Designing an antibody Fv against a Polynucleobacter HPF/RaiA protein

The target is an HPF/RaiA family ribosome-associated protein from Polynucleobacter.

Target sequence (its residues carry no prefix): MNLVLEAGGVIEPEFKVFVQNRVQFSLKKLFWLVHKIKVKYSVEVHSRTACNQICSIEIQTVNCRPIEVSITAKDQRTALEMGLRKIHKLLQKTFHQSQQYGRISRRILR

Starting Fv (heavy chain H: and light chain L:, each numbered sequentially): VH: EVQLQQSGPELVQPGASVKISCKTSGYSIKLRATHWVKQSHGKSLEWIGGIMPLFDAKSYKQSFKDKATLTVDKSSSTAYMELNSLTSEDSAVYYCATSIGDYWGQGTLVTVSA VL: DILLTQSPAILSVSPGERVSFSCRASQSVLSGLHWFQQRINGSPRLLIEYASKLESGIPSRFSGSGSGTDFTLTINSVESEDIADYYCQQSLRRPYTFGSGTKLEIK

In silico complex, binder last:
Amino acid sequence: MNLVLEAGGVIEPEFKVFVQNRVQFSLKKLFWLVHKIKVKYSVEVHSRTACNQICSIEIQTVNCRPIEVSITAKDQRTALEMGLRKIHKLLQKTFHQSQQYGRISRRILR
Amino acid sequence: EVQLQQSGPELVQPGASVKISCKTSGYSIKLRATHWVKQSHGKSLEWIGGIMPLFDAKSYKQSFKDKATLTVDKSSSTAYMELNSLTSEDSAVYYCATSIGDYWGQGTLVTVSA
Amino acid sequence: DILLTQSPAILSVSPGERVSFSCRASQSVLSGLHWFQQRINGSPRLLIEYASKLESGIPSRFSGSGSGTDFTLTINSVESEDIADYYCQQSLRRPYTFGSGTKLEIK
């Protein structure tokens, strides 16, 4: 597995650690199914709303099925948490479907 | 630029142990899995195991569970593999590699001789 | 364990010829199969990831195809620098496994 964090602006070291911890917590039981996760932050330039922080999460799985989620929220932490919940749900759905063919075993999930 | 630099060749006696290092640069060793691979002379590649520091997780091929120990020192950005109770069957070139094998170390020759 | 069978063991071709390497898995690996080149005294080098995705910096004469159990690496026009051993490797299930290799020789 490879975790990549990208941003167009300044990212504080403590926030990098926060992202790593949230990814670790959210994917603790699923990370063997993921070969790469990319977390990217950007800012929507319109100043009329406080909801301008964008978190995009792209997942490359063991079977090369890319999963991508993009969340806009008022802060980076909220955008990340919402994105990770969505990713976790999508990964579970994808591997439930794969298990219908009998080729993904519980050994992969360990 | 991603680089994996392995420790030099080892000539050791049967029953000894060896610890091979894999110093990484150009990425955070915490955030990327490191895999170890054995190549005996004239033979194919054999996956030994992998370590993913972010998840405090290690995985070994069954035949290597009592032979190899994988560790990572995050402060020096160095992965290690220790091989114990060496026999002539352990004589091989050993590689470290990232993730799916997108980057490889140069290999470490281990020769076990009486 | 998933067995990867590579054939033939040796390919001997002339420069400029098209060559294909076969890898057959004992059970489906979906697209979780990768191709490596290893020159004499060199480390393995990733050529193709996920059956068909050409790695950055690899010449376009290399291509990969297949899914499930049958996979092919193709060199469209062989060059002298392509003399090497070629391995397939699956990453769908642990333990990860490699094929026995195919040696490419140039006449």
């Amino acid at each position: 597995m490879n975790l990549v964090l990208e941003a167009g602006g300044v990212i504080e070291p403590e926030f990098k650690v926060f992202v790593q911890n949230r990814v670790q917590f959210s994917l603790k039981k699923l990370f063997w199914l993921v070969h790469k996760i990319k977390v990217k932050y950007s800012v929507e330039v319109h100043s009329r709303t406080a909801c301008n922080q964008i978190c995009s999460i792209e997942i490359q799985t063991v079977n090369c099925r890319p999963i991508e989620v993009s969340i806009t929220a008022k802060d980076q932490r909220t955008a990340l948490e919402m994105g990770l919940r969505k990713i976790h749900k999508l990964l579970q759905k994808t591997f439930h479907q794969s298990q219908q063919y009998g080729r993904i075993s519980r050994r992969i999930l360990r | 630029e991603v680089q994996l630099q392995q420790s030099g060749p080892e000539l050791v006696q049967p029953g000894a142990s060896v610890k091979i290092s894999c110093k990484t640069s150009g990425y955070s060793i915490k955030l990327r899995a490191t895999h170890w691979v054995k190549q005996s002379h004239g033979k194919s590649l054999e996956w030994i195991g992998g370590i993913m520091p972010l998840f405090d997780a290690k995985s070994y091929k069954q035949s290597f569970k009592d032979k190899a120990t994988l560790t990572v020192d995050k402060s020096s950005s160095t992965a290690y593999m220790e091989l114990n109770s060496l026999t002539s069957e352990d004589s091989a070139v050993y590689y470290c590699a990232t993730s799916i094998g997108d980057y490889w170390g140069q290999g470490t020759l281990v020769t076990v001789s009486a | 364990d998933i067995l990867l069978t590579q054939s033939p063991a040796i390919l001997s071709v002339s420069p400029g010829e098209r060559v294909s390497f076969s890898c057959r898995a004992s059970q489906s690996v979906l697209s979780g199969l990768h191709w490596f080149q290893q020159r004499i005294n060199g480390s393995p080098r990733l050529l193709i990831e996920y059956a068909s995705k050409l790695e950055s910096g690899i010449p376009s004469r290399f291509s990969g195809s297949g899914s499930g159990t049958d996979f092919t690496l193709t060199i469209n026009s062989v060059e002298s620098e392509d003399i090497a051993d070629y391995y397939c490797q699956q990453s769908l299930r642990r333990p990860y496994t490699f094929g026995s290799g195919t040696k490419l020789e140039i006449k």

All structures and binding outcomes here are computed predictions, and none has been measured.

Q: What do L:Ser91→Glu and L:Arg93→Gly, both in CDR-L3, do to the starting design?

A: The modelled interface deteriorates. L:Ser91 only grazes His35 and Val62, whereas glutamate packs against His35 and hydrogen-bonds to it. Glycine gives up the light touch of L:Arg93 on Ile104. The new bond may not repay the cost of shielding a charge from water, or glycine may loosen the loop. The starting design remains the running best.

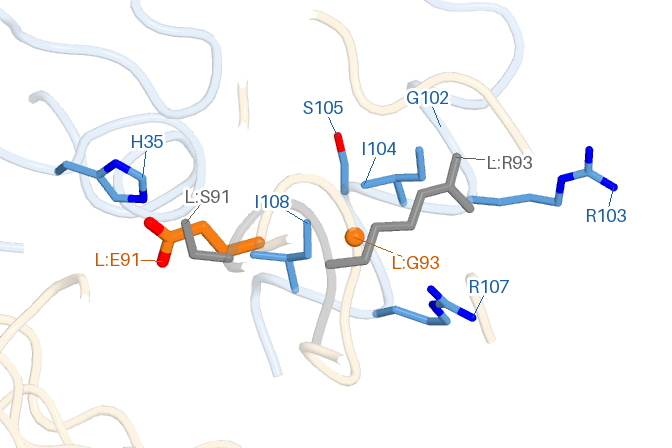
L:Ser91→Glu and L:Arg93→Gly near His35 and Ile104, with old side chains gray, new ones orange and target residues blue. The close-ups each come from a single predicted structure, whose polar contacts are dashed; the text follows the consensus of the predictions, so the two can differ.

Q: How does a mutant with H:Arg32→Tyr in CDR-H1 and L:Arg93→Ile fare?

A: Predicted binding is greatly reduced, and no reliable pose emerges. In the running best, H:Arg32 lies against Asn2 in the target's N-terminal strand. A rigid ring may fit there less easily than flexible arginine, although the loss of L:Arg93 could also contribute. Neither edit is kept.

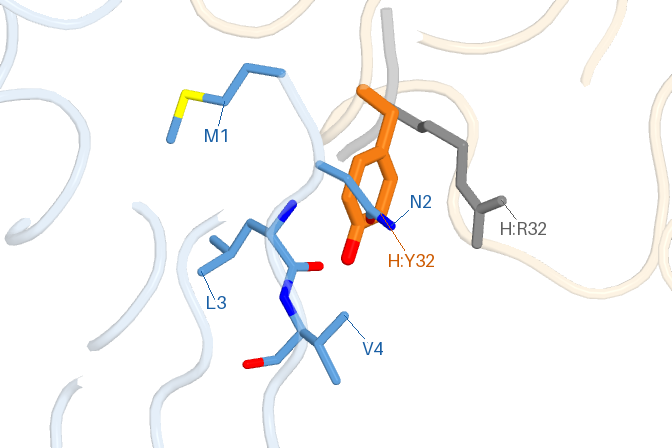
H:Arg32→Tyr, laid onto the earlier design's pose, beside Met1, Asn2 and Leu3.

Q: What happens with H:Leu31→Val in CDR-H1 and H:Phe55→Gly in CDR-H2?

A: The pair is predicted to be strongly deleterious, leaving the binding mode uncertain, and is discarded. H:Leu31 pairs backbone to backbone with Leu3 and packs against Leu3 and Gln20. H:Phe55 nestles among Met1, Gln24, Leu27, Lys28 and Phe31. Valine shortens one hydrophobic anchor and glycine removes the other, plausibly the greater loss.

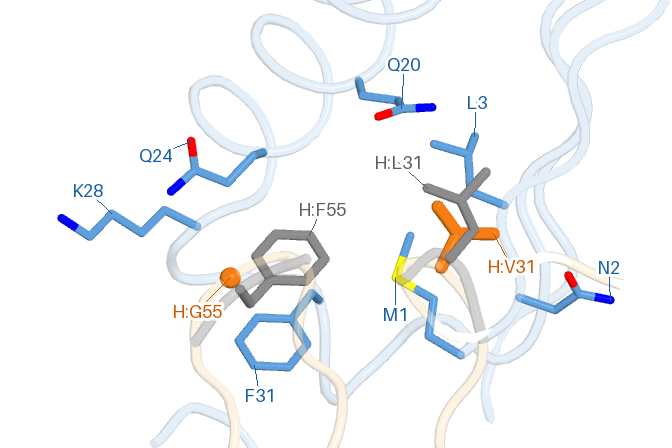
H:Phe55→Gly and H:Leu31→Val, laid onto the earlier design's pose, near Leu3, Gln20, Gln24 and Phe31.

Q: What about H:Leu31→Ile together with L:Leu92→Arg in CDR-L3?

A: Predicted binding is reduced, so the running best stands. Isoleucine preserves the backbone pairing and packing of H:Leu31. L:Arg92, however, merely brushes Val62, Asn63 and Ser98, where leucine sat firmly on Val62. That lost nonpolar contact is the likelier cause, despite H:Arg32 gaining a hydrogen bond to Asn2 and H:Ala57 reaching Trp32.

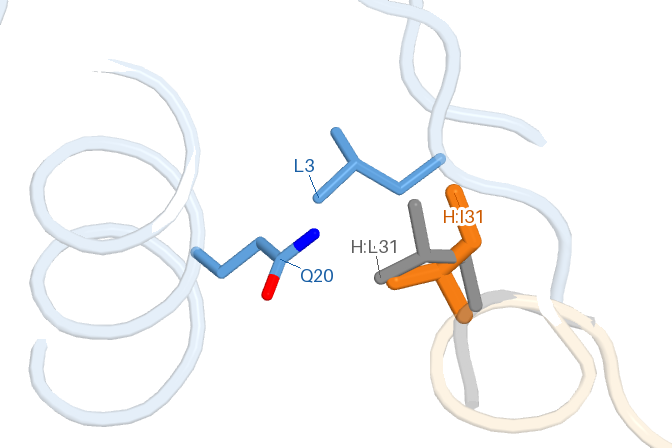
H:Leu31→Ile beside Leu3 and Gln20.

Q: How does the design respond to H:Leu54→His in CDR-H2 and L:Gly32→Ser in CDR-L1?

A: The modelled interface deteriorates sharply, with no dependable placement of the Fv. H:Leu54 rests on Gln20 and Gln24 along a target helix, and a polar ring may cover their methylene groups less well. L:Gly32 just reaches Val62, so serine might crowd that spot. Both edits are dropped.

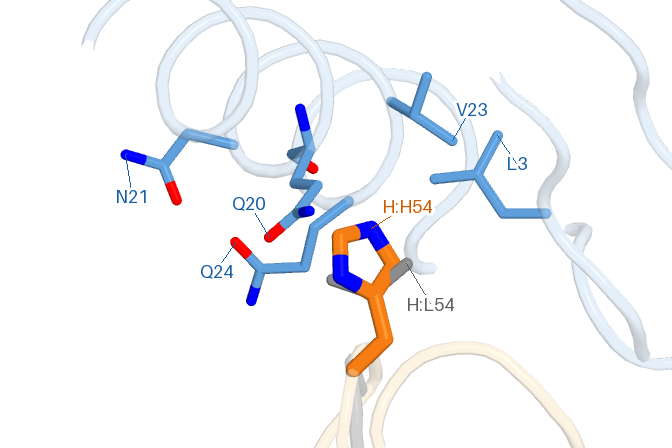
H:Leu54→His, laid onto the earlier design's pose, near Gln20, Val23 and Gln24.

Q: What follows from L:Tyr50→Met in CDR-L2 and L:Arg94→Val in CDR-L3?

A: These edits are predicted to be deleterious and are not kept. L:Tyr50 hydrogen-bonds to His35 and packs against His35, Gln60 and Cys64, while methionine lies on Val62, Asn63 and Cys64. L:Val94 meets Ile108 where arginine met Trp32. The pose shifts, H:Arg32 bonds to Asn2 and H:Ala57 reaches Leu109. The ring may help hold the Fv against the strands bearing His35 and Gln60.

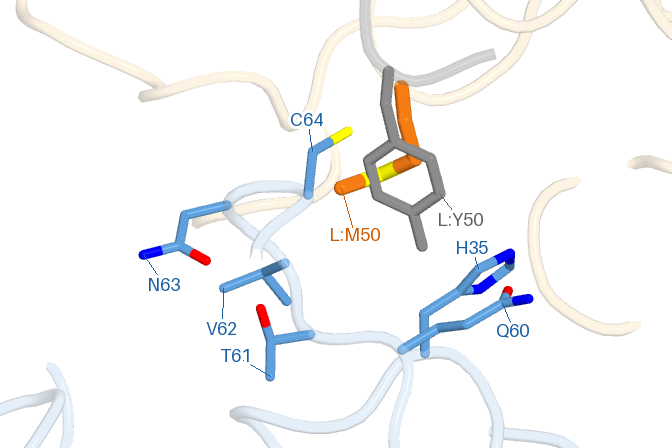
L:Tyr50→Met among His35, Gln60, Val62, Asn63 and Cys64.

Q: What is the effect of H:Phe55→Trp with H:Ser99→Pro in CDR-H3?

A: Predicted binding is severely reduced, and the complex cannot be modelled with confidence. Tryptophan may be too bulky for the niche that H:Phe55 fills. Proline could also distort CDR-H3 where H:Ser99 skims Met1 and Asn2. The running best stays.

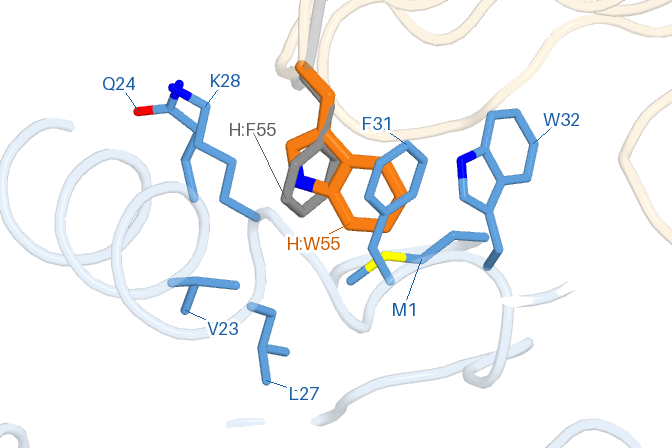
H:Phe55→Trp, laid onto the earlier design's pose, near Met1, Gln24, Leu27, Lys28 and Phe31.

Q: How do L:Leu92→Tyr and L:Arg94→Gly work out?

A: The mutant is predicted to be roughly neutral and does not replace the running best. Tyrosine packs on Val62 as leucine does, while glycine abandons the contact with Trp32. This suggests that L:92 can take a ring and that L:Arg94 is dispensable, unless a gain and a loss cancel.

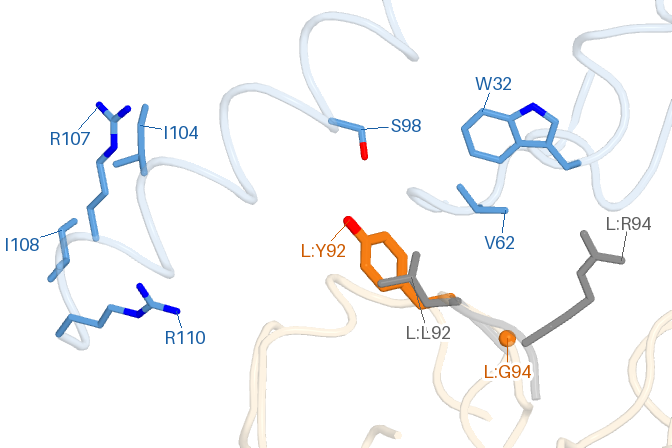
L:Leu92→Tyr and L:Arg94→Gly near Val62 and Trp32.

Q: What comes of L:Ser31→Gly in CDR-L1 with L:Arg94→Phe?

A: The modelled interface improves, and this mutant becomes the running best. L:Ser31 scarcely meets Asn63, but glycine hydrogen-bonds to it through its backbone, perhaps because it can approach more closely. L:Phe94 packs on Ile108 in place of arginine's contact with Trp32. A nonpolar ring plausibly suits this arginine-rich end of the target better than another positive charge, though either edit could explain the gain.

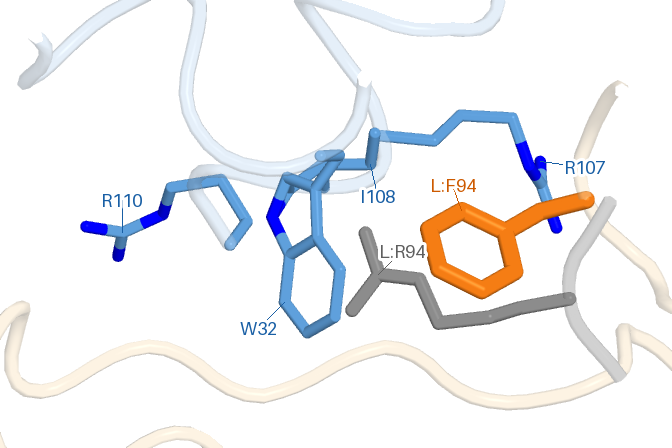
L:Arg94→Phe near Trp32, Arg107, Ile108 and Arg110.

Q: What do L:Tyr50→Phe and L:Ser91→Arg do to the running best?

A: Predicted binding is essentially unchanged, and the edits are not adopted. L:Tyr50 by now hydrogen-bonds to the Thr61 backbone as well as His35. Phenylalanine loses those bonds but keeps the packing on His35, Gln60 and Cys64 and adds Asn63. L:Arg91, like serine, only grazes His35 and Val62. The ring at L:50 seems to matter more than its hydroxyl.

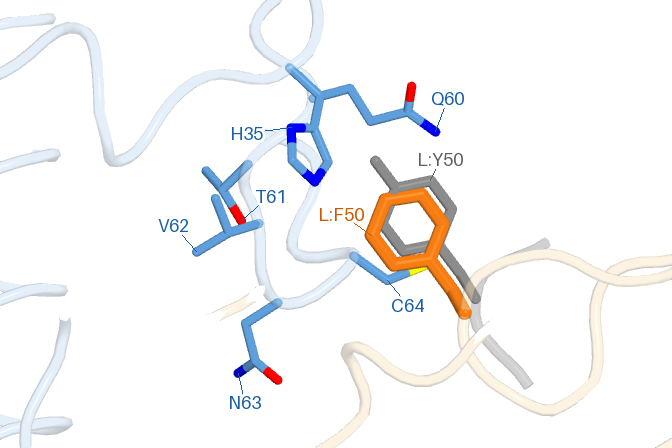
L:Tyr50→Phe among His35, Gln60, Thr61, Asn63 and Cys64.

Q: How does H:Ser99→Lys fare alongside L:Tyr50→Asn?

A: The modelled interface deteriorates, leaving the running best in place. Lysine trades faint contact with Met1 and Asn2 for faint contact with Gln60. Asparagine retains only Cys64 among the tyrosine's partners, probably because it is too short to span the patch. A new hydrogen bond from L:Ser91 to His35 does not compensate.

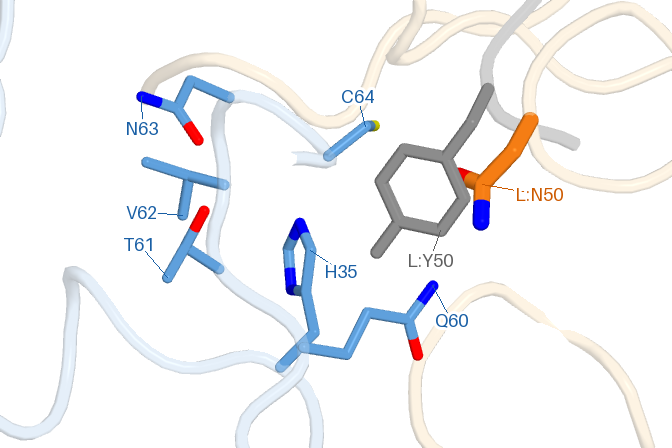
L:Tyr50→Asn near His35, Gln60, Thr61 and Cys64.

Q: What happens when H:Leu31→Met accompanies H:Phe55→Trp?

A: The combination is predicted to be highly deleterious, yields no trustworthy pose and is set aside. Methionine may pack less snugly on Leu3 and Gln20 than branched leucine. Still, H:Trp55 has now given this result with different partner edits, which strengthens the suspicion that it overfills the niche.

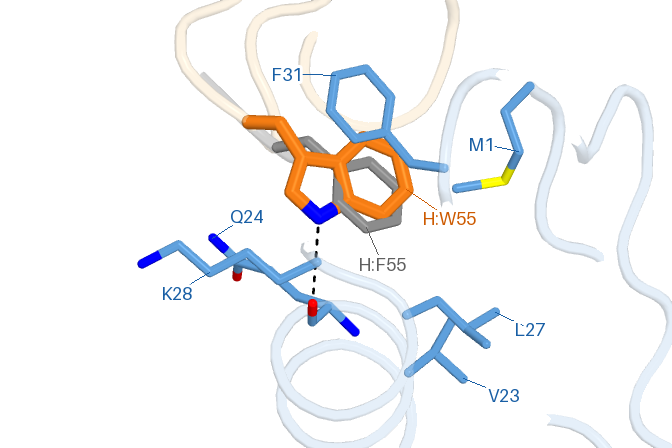
H:Phe55→Trp near Met1, Val23, Gln24, Leu27, Lys28 and Phe31.

Q: And H:Arg32→Tyr combined with L:Tyr50→Gly?

A: Predicted binding is much reduced, with no clear docking arrangement, so neither edit carries forward. Glycine removes the ring that bridges His35, Gln60 and Cys64. Tyrosine beside Asn2 also featured in an earlier loss of the pose, so either change might suffice.

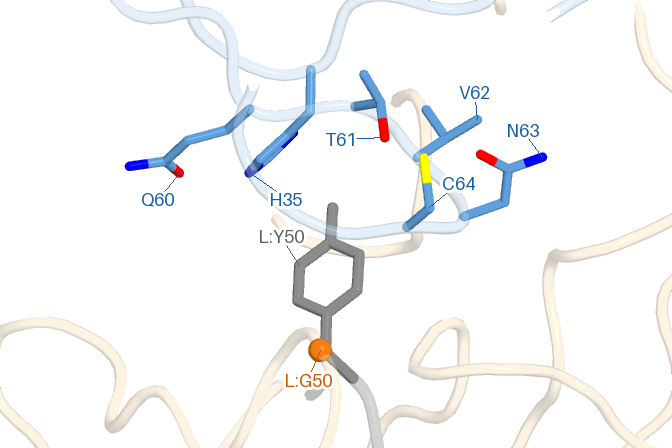
L:Tyr50→Gly near His35, Gln60, Thr61 and Cys64.

Q: What results from H:Phe55→Tyr and L:Leu92→Phe?

A: The modelled interface deteriorates drastically, and the pose becomes unreliable. Since L:92 earlier accepted tyrosine against Val62, suspicion falls mainly on H:55. Even an added hydroxyl may lack room or a bonding partner near Leu27 and Phe31. The running best is retained.

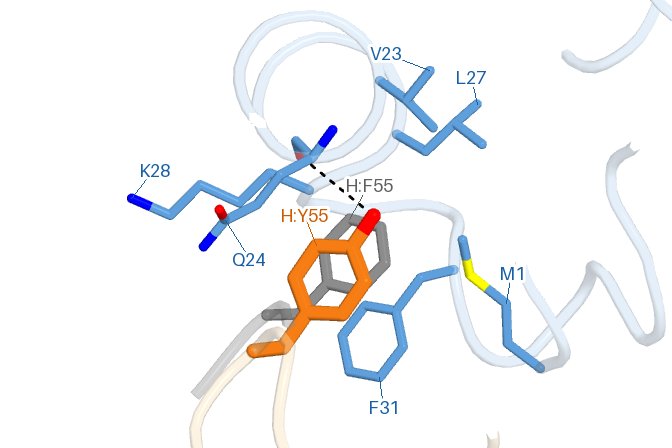
H:Phe55→Tyr near Met1, Gln24, Leu27, Lys28 and Phe31.

Q: What do H:Ala57→Gly and H:Ser59→Lys, both in CDR-H2, bring about?

A: Predicted binding is improved, and both edits enter the running best. Glycine relaxes alanine's packing on Phe31 to a light touch on Phe31 and Trp32. H:Ser59 by this stage only brushes Ile108, whereas lysine lies against Trp32, whose ring can favor both a long aliphatic chain and a positive charge. H:Ala33 also gains packing on Met1, and H:Phe55 on Val23, suggesting that the pair lets the heavy chain settle closer.

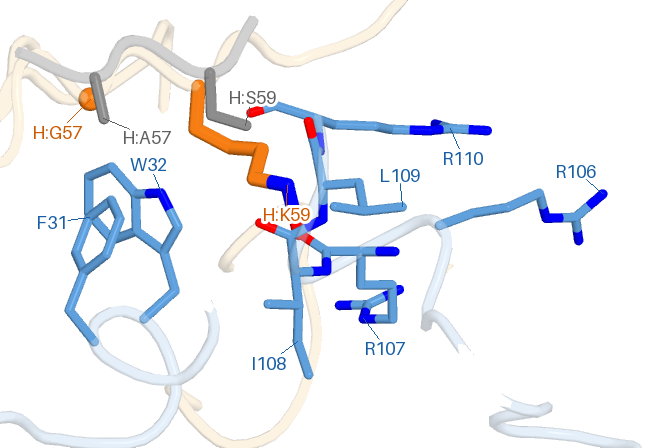
H:Ser59→Lys and H:Ala57→Gly near Phe31, Trp32 and Ile108.

Q: How does the running best take H:Met52→Ile in CDR-H2 and L:Tyr96→Phe in CDR-L3?

A: The edits are predicted to be deleterious and are dropped. H:Met52 now spans Met1, Phe31 and Trp32, but isoleucine misses Trp32. L:Phe96 loses the tyrosine's marginal contact with His35, and the pose shifts. Methionine's longer, flexible chain probably helps it cover this hydrophobic cluster.

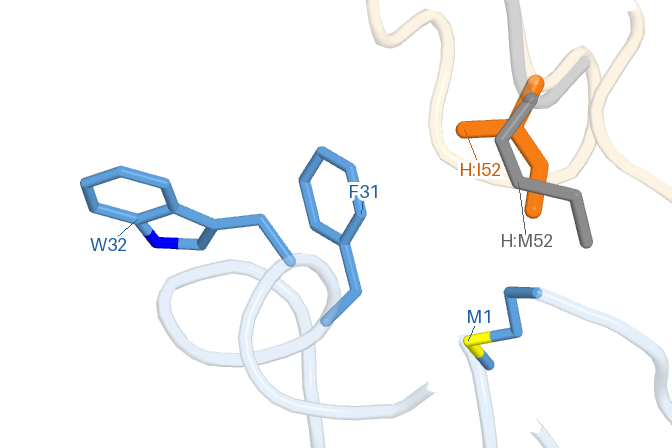
H:Met52→Ile beside Met1, Phe31 and Trp32.

Q: What is the outcome of L:Leu30→Gly in CDR-L1 with L:Ser91→Ala?

A: The pair is predicted to be beneficial, making this mutant the running best. Glycine surrenders leucine's packing on Asn63, while L:Ala91 forms a backbone hydrogen bond to His35, which serine only grazed. L:Tyr50 loses its own bond to His35 and gains packing on Asn63. Trimming these side chains may let the light chain reseat, though the credit cannot be divided between them.

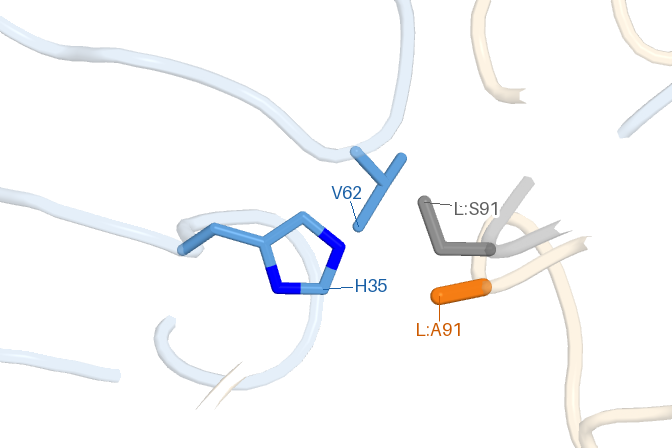
L:Ser91→Ala beside His35 and Val62.

Q: What happens with H:Ser99→Glu and L:Arg93→Gln?

A: Predicted binding is reduced, and the running best stands. Glutamate packs on Met1 and Asn2 and hydrogen-bonds to the Asn2 backbone, where serine made only glancing contact. Glutamine, however, loses the packing that L:Arg93 now makes on Ile104. That loss, or the cost of burying a carboxylate, may outweigh the added contacts.

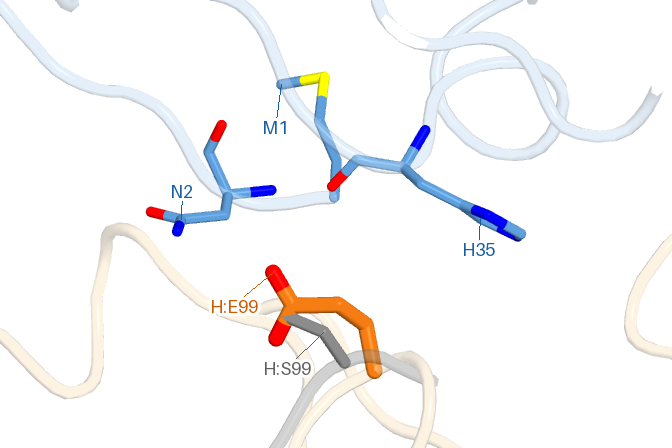
H:Ser99→Glu near Met1, Asn2 and His35.

The best design overall carries H:Ala57→Gly, H:Ser59→Lys, L:Leu30→Gly, L:Ser31→Gly, L:Ser91→Ala and L:Arg94→Phe. Its predicted binding is greatly improved over the start, and its interface is modelled with confidence.

Its sequence is: VH: EVQLQQSGPELVQPGASVKISCKTSGYSIKLRATHWVKQSHGKSLEWIGGIMPLFDGKKYKQSFKDKATLTVDKSSSTAYMELNSLTSEDSAVYYCATSIGDYWGQGTLVTVSA VL: DILLTQSPAILSVSPGERVSFSCRASQSVGGGLHWFQQRINGSPRLLIEYASKLESGIPSRFSGSGSGTDFTLTINSVESEDIADYYCQQALRFPYTFGSGTKLEIK

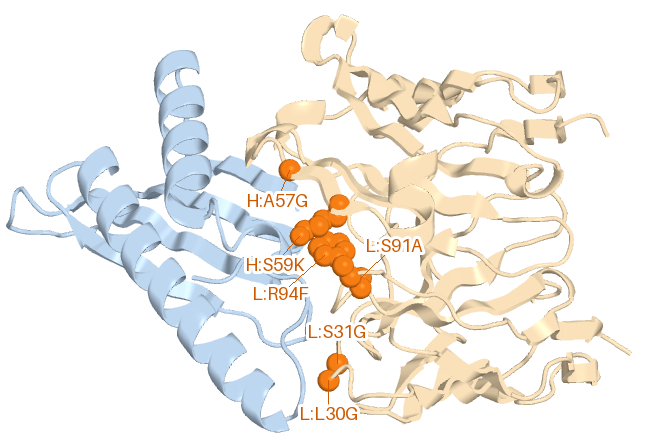
The whole final complex, with the target pale blue, the binder pale orange and side chains that differ from the start as orange spheres.

What does this target want from a binder? Because the edits came in pairs, preferences at single positions remain inferences. On the heavy chain, the predictions favor backbone pairing of H:Leu31 with Leu3 and H:Ala33 with Met1, supported by H:Arg32 on Asn2 and a hydrogen bond from H:Lys30 to Gln20. They favor nonpolar side chains along the helical face, with leucine at H:54, flexible methionine at H:52 and, above all, phenylalanine at H:55. Glycine at H:57 with lysine at H:59 suits the region around Trp32, while H:Ile100 covers His35.

On the light chain, they favor an aromatic ring at L:50 over Gln60, Asn63 and Cys64, and leucine or tyrosine at L:92 against Val62. L:Arg93 rests on Ile104, and L:Phe94 lies on Trp32 in the final model. Small residues do well at L:30, L:31 and L:91, the last bonding to His35 through its backbone.

The predictions argue against shrinking, enlarging or hydroxylating H:Phe55, putting tyrosine at H:32, removing the ring at L:50, or replacing L:Arg93 or H:Ser99. They also discourage adding glutamate for the sake of a hydrogen bond, since at both L:91 and H:99 the bond forms and the modelled interface still deteriorates.